The target is a relaxase/mobilization nuclease domain protein.

Target sequence: MKSLSQDMENVNTINKYREIYKYHKKNPEDKQFAEEYYSELSVYKIAAKEILENYKKLPNTKEILSNLDKLQEKKNTLMQEYSSSKSTMDEFYKIRKNYGIYMDKEMER

Starting antibody Fv, numbered sequentially along each chain: VH: QVQLVQSGAEVKKPGASVKVSCETSGYPFKFYATSWVRQAPGHGLEWMGWIRAIFDEINYAQKLQGRVTMTTDTSTSTAYMELRSLRSDDTAVYYCARLNMRTGSLDYWGQGTLVTVSS VL: DIQMTQSPSSVSASVGDRVTITCRASQGISNALAWFQHKPGKAPKLLIYAASKLASGVPSRFSGSGSGTDFTLTISSLQPEDFATYYCQQFYSDPITFGQGTRLEIK

Here is the predicted structure of the unmutated complex.
Amino acid sequence: MKSLSQDMENVNTINKYREIYKYHKKNPEDKQFAEEYYSELSVYKIAAKEILENYKKLPNTKEILSNLDKLQEKKNTLMQEYSSSKSTMDEFYKIRKNYGIYMDKEMER
Amino acid sequence: QVQLVQSGAEVKKPGASVKVSCETSGYPFKFYATSWVRQAPGHGLEWMGWIRAIFDEINYAQKLQGRVTMTTDTSTSTAYMELRSLRSDDTAVYYCARLNMRTGSLDYWGQGTLVTVSS
Amino acid sequence: DIQMTQSPSSVSASVGDRVTITCRASQGISNALAWFQHKPGKAPKLLIYAASKLASGVPSRFSGSGSGTDFTLTISSLQPEDFATYYCQQFYSDPITFGQGTRLEIK
Repeated sequence: MKSLSQDMENVNTINKYREIYKYHKKNPEDKQFAEEYYSELSVYKIAAKEILENYKKLPNTKEILSNLDKLQEKKNTLMQEYSSSKSTMDEFYKIRKNYGIYMDKEMER
Repeated sequence: QVQLVQSGAEVKKPGASVKVSCETSGYPFKFYATSWVRQAPGHGLEWMGWIRAIFDEINYAQKLQGRVTMTTDTSTSTAYMELRSLRSDDTAVYYCARLNMRTGSLDYWGQGTLVTVSS
Repeated sequence: DIQMTQSPSSVSASVGDRVTITCRASQGISNALAWFQHKPGKAPKLLIYAASKLASGVPSRFSGSGSGTDFTLTISSLQPEDFATYYCQQFYSDPITFGQGTRLEIK
């Protein structure tokens, strides 16, 4: 039986490379991508195999891996929303700064 | 077919900022780095940095550190480069290019965006 | 930073000539070198990667050689459409750097 520490490392590997693996599975004809990400795909497959083998007696082992996919997608969506909100605030700061520069130039006239 | 289409030419005053867009198609944008390269009139090519959306990886040229920001929007497969505190020597044609991280090659390029900085 | 030095700065040649352009890296870069063609008003075009590998759609008259610090781009029989500026580029380490360019002018 593998340690909980090893299981945690395997889950971290799965999370890190999940999107790379999903793209490859949906696009097996993209040989350039498969070559570029060969190492990441290999490490993902090994980690996923170990998790499936350790937990194959538990119901819904594939569901557990699918739930990890869903959680990673939700995390990615929240990160995009944060970056978008930050960019909007940066645009507001730029507008305020430019308006101030314009008012200063008008006063100098 | 792999394509990178950049935003149009811009004229700016010293001290302003410029943001150039690079809309891509024909490849899985998130997994490829986008590099930015510029060429001032009478000069060669100068690398500015690259960004890769997967893993949120960014690397800026040291010369431009603090003045440049590179971002992506994976939902539109678009890369952006913003250069702040513009000076007259920032006048250049700005290119985006797809960087193959395995081979180091810049295999597909945008058409270029002329940015003119004049007082 | 790895400095890339090209020579000559410019060359004039006739259609059909064999043209050789060299590029020297300030330190060893193995085979991590690319060559680009750049025509006025157009984006740069990748010709050679990994020092000697021909990029897709590039005519076989173009070839690259070298490793370490000294690299060569050769055009075996110059054509009118080869009038351009040529750049080498290293990708051995960040920052990515380019040579200063070699202008190829048709006589």

All structures and binding effects here are computed predictions, which only experiments could confirm.

## Design 1: VH positions 98 and 100

We begin in CDR-H3, with R to Y at position 98 and N to H at position 100 of VH. The starting antibody cannot be placed reliably on the target, so the old residues' contacts are unknown.

The pair ranks higher and becomes the running best. VH Y98 hydrogen-bonds to target Q32, and VH H100 to target Q32 and E36. These polar contacts may anchor the loop, though this design cannot separate the mutations' effects.

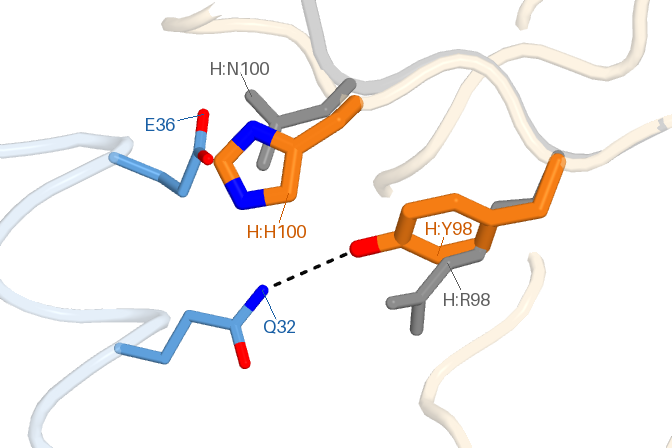
VH N to H at position 100 and R to Y at position 98, with the old binder overlaid on the new pose: old side chains gray, new ones orange, target Q32 and E36 blue. Here and below, any dashes link polar atoms that lie close in one sampled model; some don't hold up in repeat predictions, and the text doesn't count them.

## Design 2: VH position 32

In CDR-H1, VH Y32 rests against target F33 and E36. The mutation is Y to W at position 32.

It ranks lower, and the binding pose becomes uncertain. The larger ring may not fit the interface as it is currently arranged.

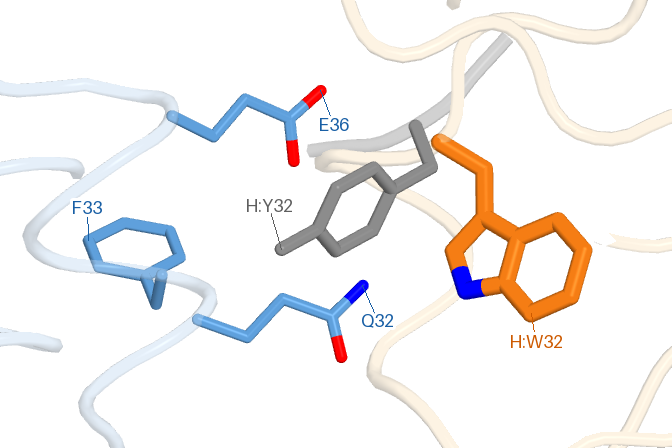
VH Y to W at position 32, beside target Q32, F33 and E36.

## Design 3: VH position 28

Next comes P to R at position 28 of VH, replacing a CDR-H1 proline that lies against target Y23.

This design ranks far lower, with no dependable pose. Proline restrains the backbone and offers a compact nonpolar surface to an aromatic ring, roles that a flexible, charged arginine probably fills poorly.

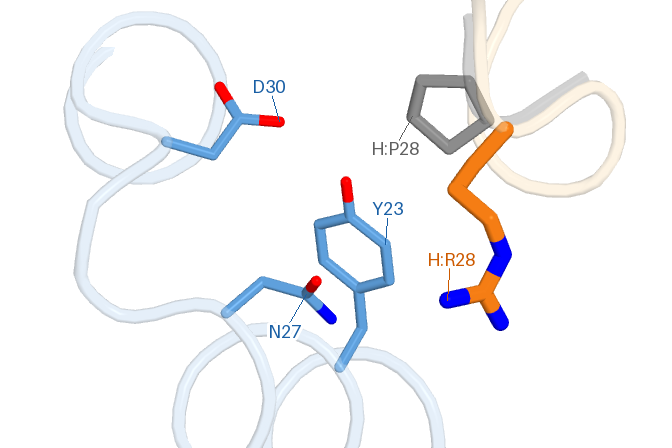
VH P to R at position 28, overlaid on the earlier pose near target Y23, N27 and D30.

## Design 4: VH position 98

VH Y98 hydrogen-bonds to target Q32. Mutating Y to R at position 98 restores the starting residue.

The reversal ranks higher and is carried forward. The pose shifts, and VH R98 also bonds to target Q32, perhaps with better geometry thanks to its flexibility. VH H100 is now the only difference from the start, so the histidine is an improvement on its own.

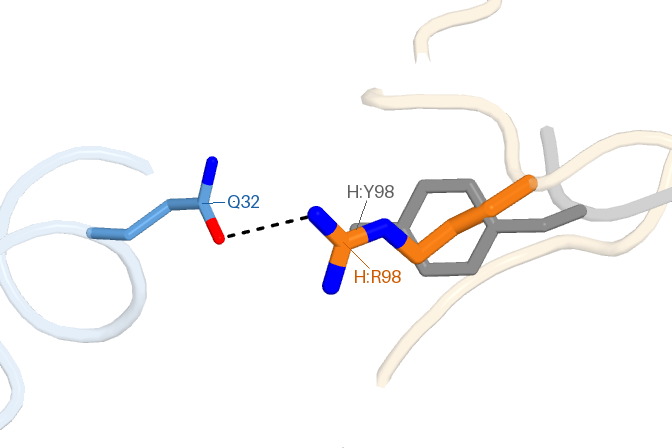
VH Y to R at position 98, with target Q32.

## Design 5: VH positions 28, 31 and 100

VH takes P to Y at position 28, F to K at position 31 and H to D at position 100. VH P28 touches target Y23, while VH H100 touches target Q32 and hydrogen-bonds to E36. VH F31 nestles among target E19, I20, Y23, F33 and Y37, its backbone bonding to that last tyrosine.

Together they rank far lower and leave the pose unresolved. Lysine in a largely hydrophobic patch and aspartate beside a glutamate are both plausible causes.

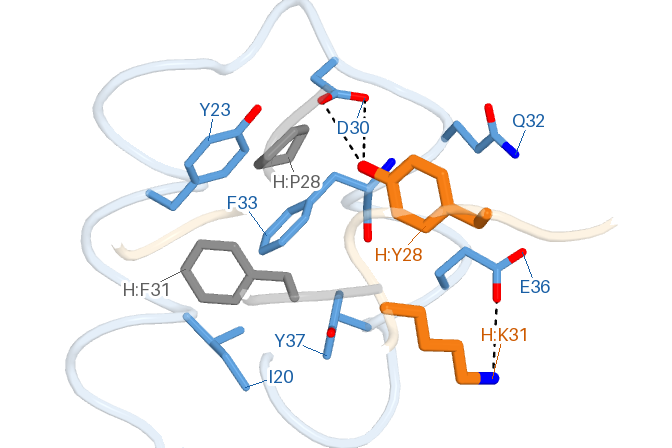
VH F to K at position 31 and P to Y at position 28, with target I20, Y23, D30, Q32, F33, E36 and Y37.

## Design 6: VH positions 31, 55 and 102

The VH mutations are F to V at position 31, F to P at position 55 and R to N at position 102. VH F31 fills the patch just described, and VH F55 in CDR-H2 covers target K16, Y17 and I20. VH R102 lies along target E36, hydrogen-bonding to S39 and the backbone of E35.

The result ranks far lower, and no clear pose emerges. All the replacements are smaller, so lost packing and reach are likely, though the blame cannot be divided.

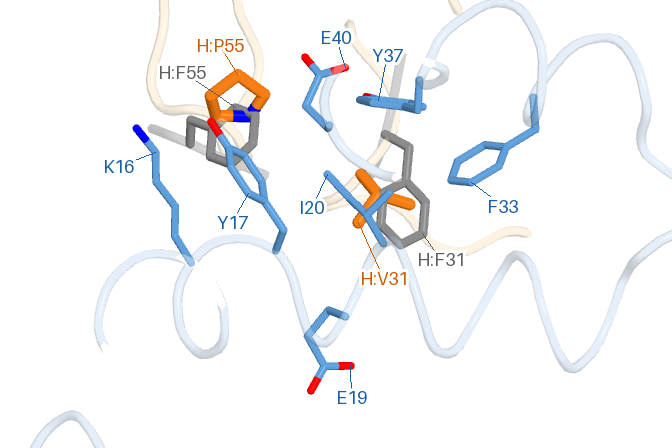
VH F to V at position 31 and F to P at position 55, with target K16, Y17, E19, I20, F33, Y37 and E40.

## Design 7: VH position 32

In the running best, VH Y32 leans on target E36. This design makes the mutation Y to I at position 32.

Isoleucine ranks lower. It makes no lasting target contact, and VH H100 switches its hydrogen bond from target E36 to Q32. A shorter, branched side chain may fail to reach the surface that the ring covers.

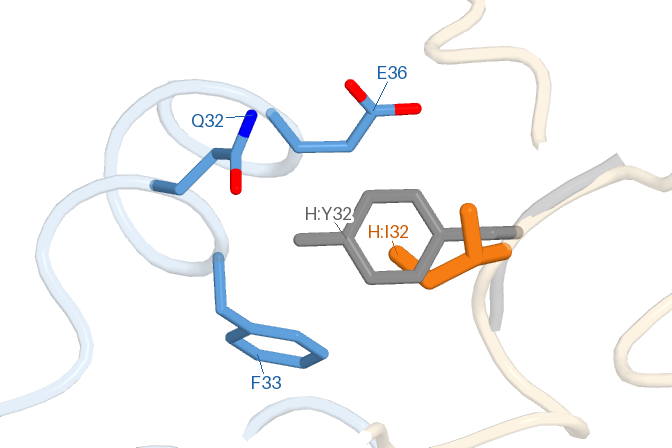
VH Y to I at position 32, near target Q32, F33 and E36.

## Design 8: VH position 32

The mutation Y to W at position 32 returns, again replacing the VH tyrosine that touches target E36. This time VH position 98 holds arginine.

Here tryptophan ranks higher and joins the running best. In a shifted pose, VH W32 spans target Q32 and E36. VH H100 gives up its packing against target Q32 and its bond to E36, while the VH R102 backbone gains a bond to that glutamate. Only position 98 separates this design from design 2, suggesting that arginine there allows an arrangement with room for the broader ring.

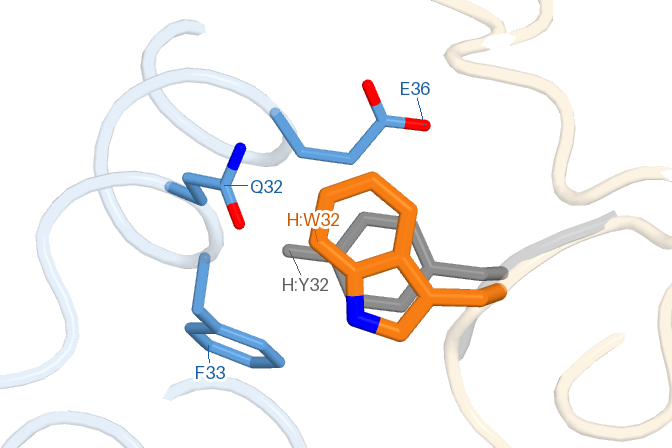
VH Y to W at position 32, with the old binder overlaid on the new pose beside target Q32, F33 and E36.

## Design 9: VH positions 52, 102 and 104

This design combines R to D at position 52, R to Y at position 102 and G to A at position 104 of VH. VH R52 hydrogen-bonds to target Y37. VH R102 contacts target E36 and Y38, bonding to S39 and, through its own backbone, to E36. VH G104 has no consistent partner.

It ranks far lower, without a trustworthy pose. Removing both arginines and adding an acid probably suits this glutamate-rich surface badly, but no mutation is tested alone.

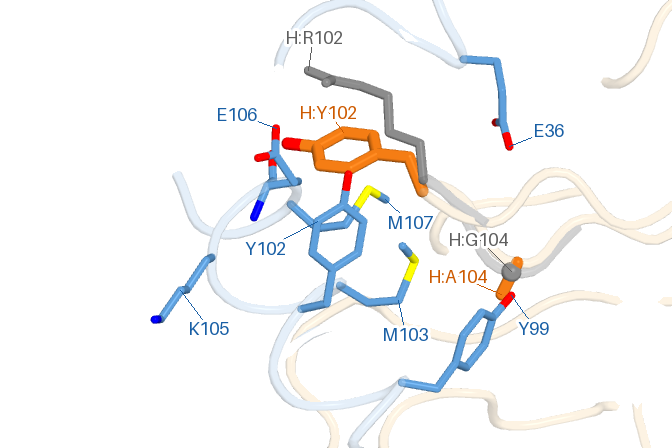
VH R to Y at position 102 and G to A at position 104, overlaid on the earlier pose with the target's E36, Y99, Y102, M103, K105, E106 and M107.

## Design 10: VH position 32

The mutation W to N at position 32 swaps the VH ring covering target Q32 and E36 for a small amide.

Asparagine ranks far lower and finds no stable contact. As the pose moves, VH H100 engages target Q32, but VH R98 loses its bond to that residue and VH R102 its bond to target S39. As with isoleucine, the missing aromatic surface seems to matter to neighboring contacts too.

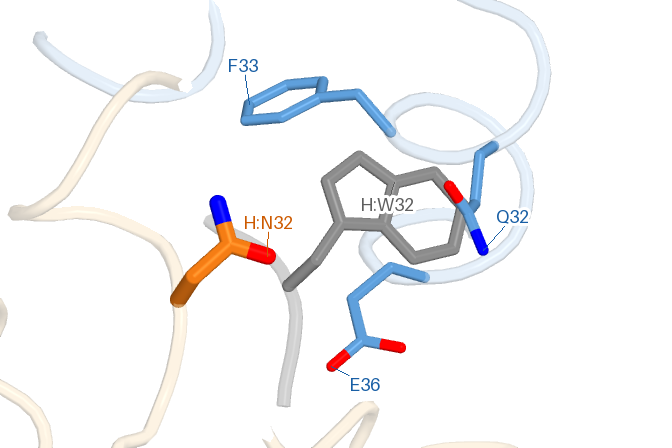
VH W to N at position 32, alongside target Q32, F33 and E36.

## Design 11: VH positions 100, 103 and 104

CDR-H3 receives H to S at position 100, T to R at position 103 and G to A at position 104. VH H100 now only grazes target Q32 and E36, and neither VH T103 nor G104 holds a contact.

The combination ranks higher, giving a new running best. The pose adjusts: VH S100 hydrogen-bonds to target E36, VH R103 forms a salt bridge with target E35, and VH A104 has no regular partner. VH Y108 gains a bond to target Q32, and VH R102 trades its backbone bond to target E36 for packing against E35. A small hydroxyl and an added positive charge plausibly suit these acids, though the credit belongs to the set.

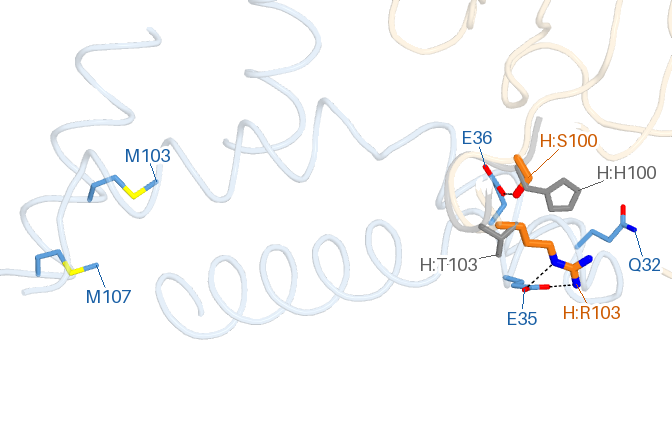
VH H to S at position 100 and T to R at position 103, with target Q32, E35, E36, M103 and M107.

## Design 12: VH position 100

VH S100 hydrogen-bonds to target E36, and the mutation is S to D at position 100.

Aspartate ranks far lower. It bonds to target Q32 but brings a negative charge close to E36, making repulsion the likely problem. VH R102 loses its bond to target S39, and VH Y108 its bond to target Q32. New contacts from VH R102, R103 and D107 apparently cannot compensate.

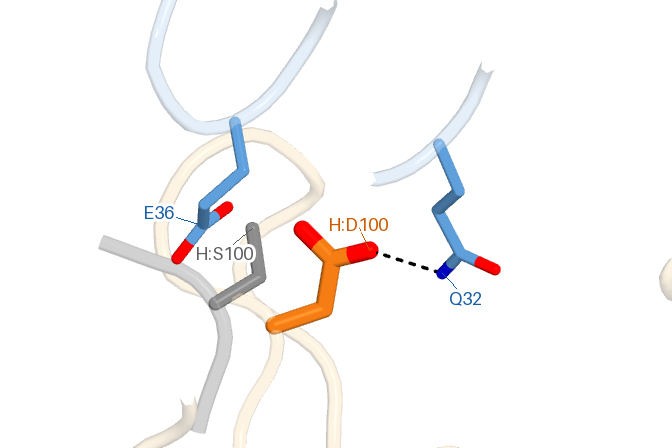
VH S to D at position 100, next to target Q32 and E36.

## Design 13: VH positions 28, 55 and 101

Each VH loop changes: P to L at position 28, F to L at position 55 and M to D at position 101. VH P28 meets target Y23, VH F55 sits against target K16, Y17 and I20, and the VH M101 backbone bonds to target E36.

The design ranks far lower and cannot be positioned with confidence. The leucines may match the surface less well than the rings, or the new acid may repel target E36.

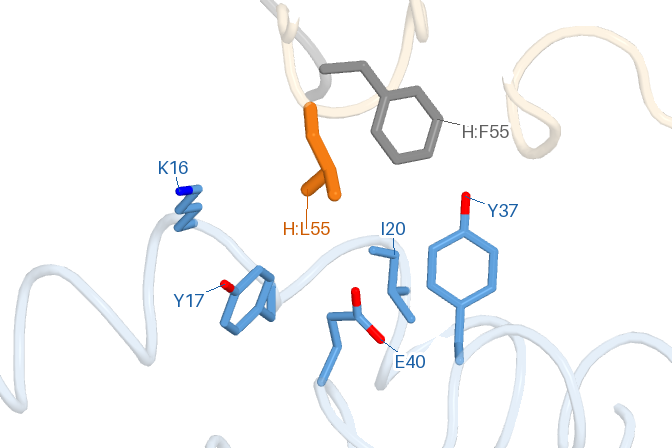
VH F to L at position 55, among target K16, Y17, I20, Y37 and E40.

## Design 14: VH position 54

In CDR-H2, VH I54 touches target E19. Mutating I to V at position 54 trims away one carbon.

The ranking is essentially unchanged, and the running best keeps isoleucine. VH V54 just brushes target E19 and Y37, while VH F55 picks up contact with that tyrosine, possibly offsetting a small loss.

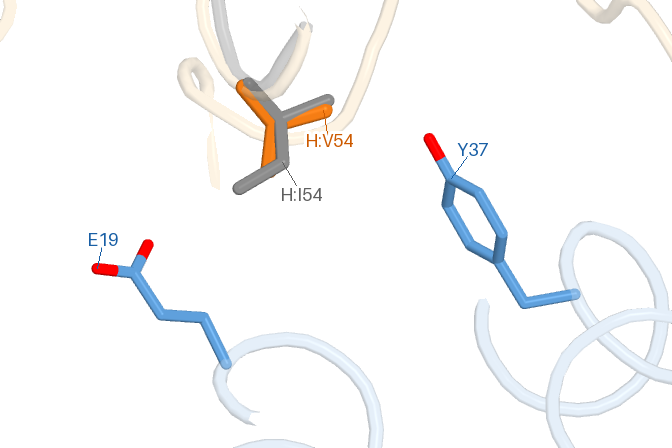
VH I to V at position 54, with target E19 and Y37.

## Design 15: VH positions 28, 54 and 99

VH takes P to Y at position 28, I to N at position 54 and L to V at position 99. The proline contacts target Y23, the isoleucine contacts target E19, and the leucine skims target E36.

This set ranks far lower. In an altered pose, VH Y28 still meets target Y23 and VH V99 still skims target E36, while VH N54 only lightly touches target E19 and Y37. The VH R102 backbone regains its bond to target E36. These modest contact changes do not explain so large a drop.

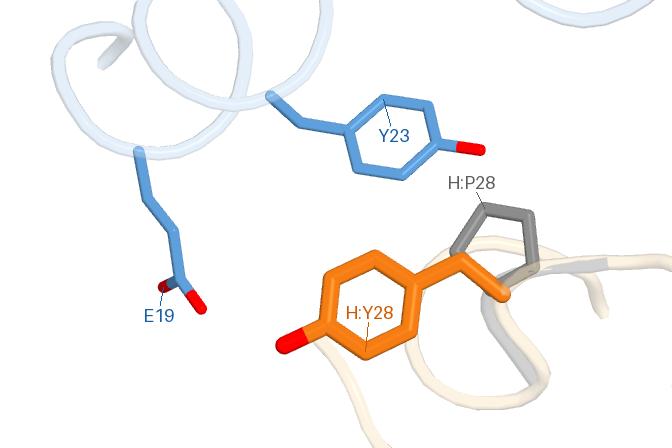
VH P to Y at position 28, with the old binder overlaid on the new pose near target E19 and Y23.

## What this target wants

Design 11 is the overall best and ranks far higher than the start, with a confidently predicted interface. Its VH carries Y to W at position 32, N to S at position 100, T to R at position 103 and G to A at position 104. VL is unchanged.

Final sequence: VH: QVQLVQSGAEVKKPGASVKVSCETSGYPFKFWATSWVRQAPGHGLEWMGWIRAIFDEINYAQKLQGRVTMTTDTSTSTAYMELRSLRSDDTAVYYCARLSMRRASLDYWGQGTLVTVSS VL: DIQMTQSPSSVSASVGDRVTITCRASQGISNALAWFQHKPGKAPKLLIYAASKLASGVPSRFSGSGSGTDFTLTISSLQPEDFATYYCQQFYSDPITFGQGTRLEIK

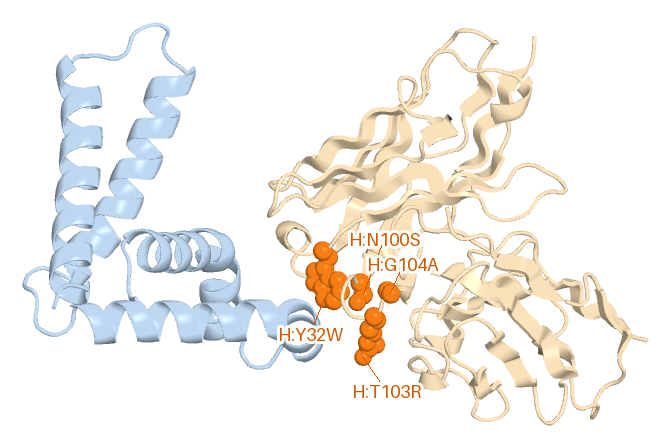
The whole final complex, with the target pale blue, the binder pale orange and side chains that differ from the start as orange spheres.

The predictions favor a VH that pairs nonpolar packing on one patch with polar contacts on another. On the first, VH F31 and F55 flank target I20 and its aromatic neighbors, and VH P28 meets target Y23. Around them, VH K30 forms a salt bridge with target E19, VH R52 bonds to target Y37, and VH position 54 accepts isoleucine or valine.

On the polar patch, the favored arrangement has VH W32 over target Q32 and E36, provided VH position 98 is arginine. VH R98 and Y108 bond to target Q32, VH S100 and the M101 backbone bond to target E36, and VH R102 and R103 bring positive charge to the stretch from target E35 to S39.

The predictions argue against aspartate at VH position 100, smaller nonaromatic residues at 32 and arginine at 28. Replacing VH F31, R52, F55 or R102 also looks risky, although that evidence comes only from combined mutations.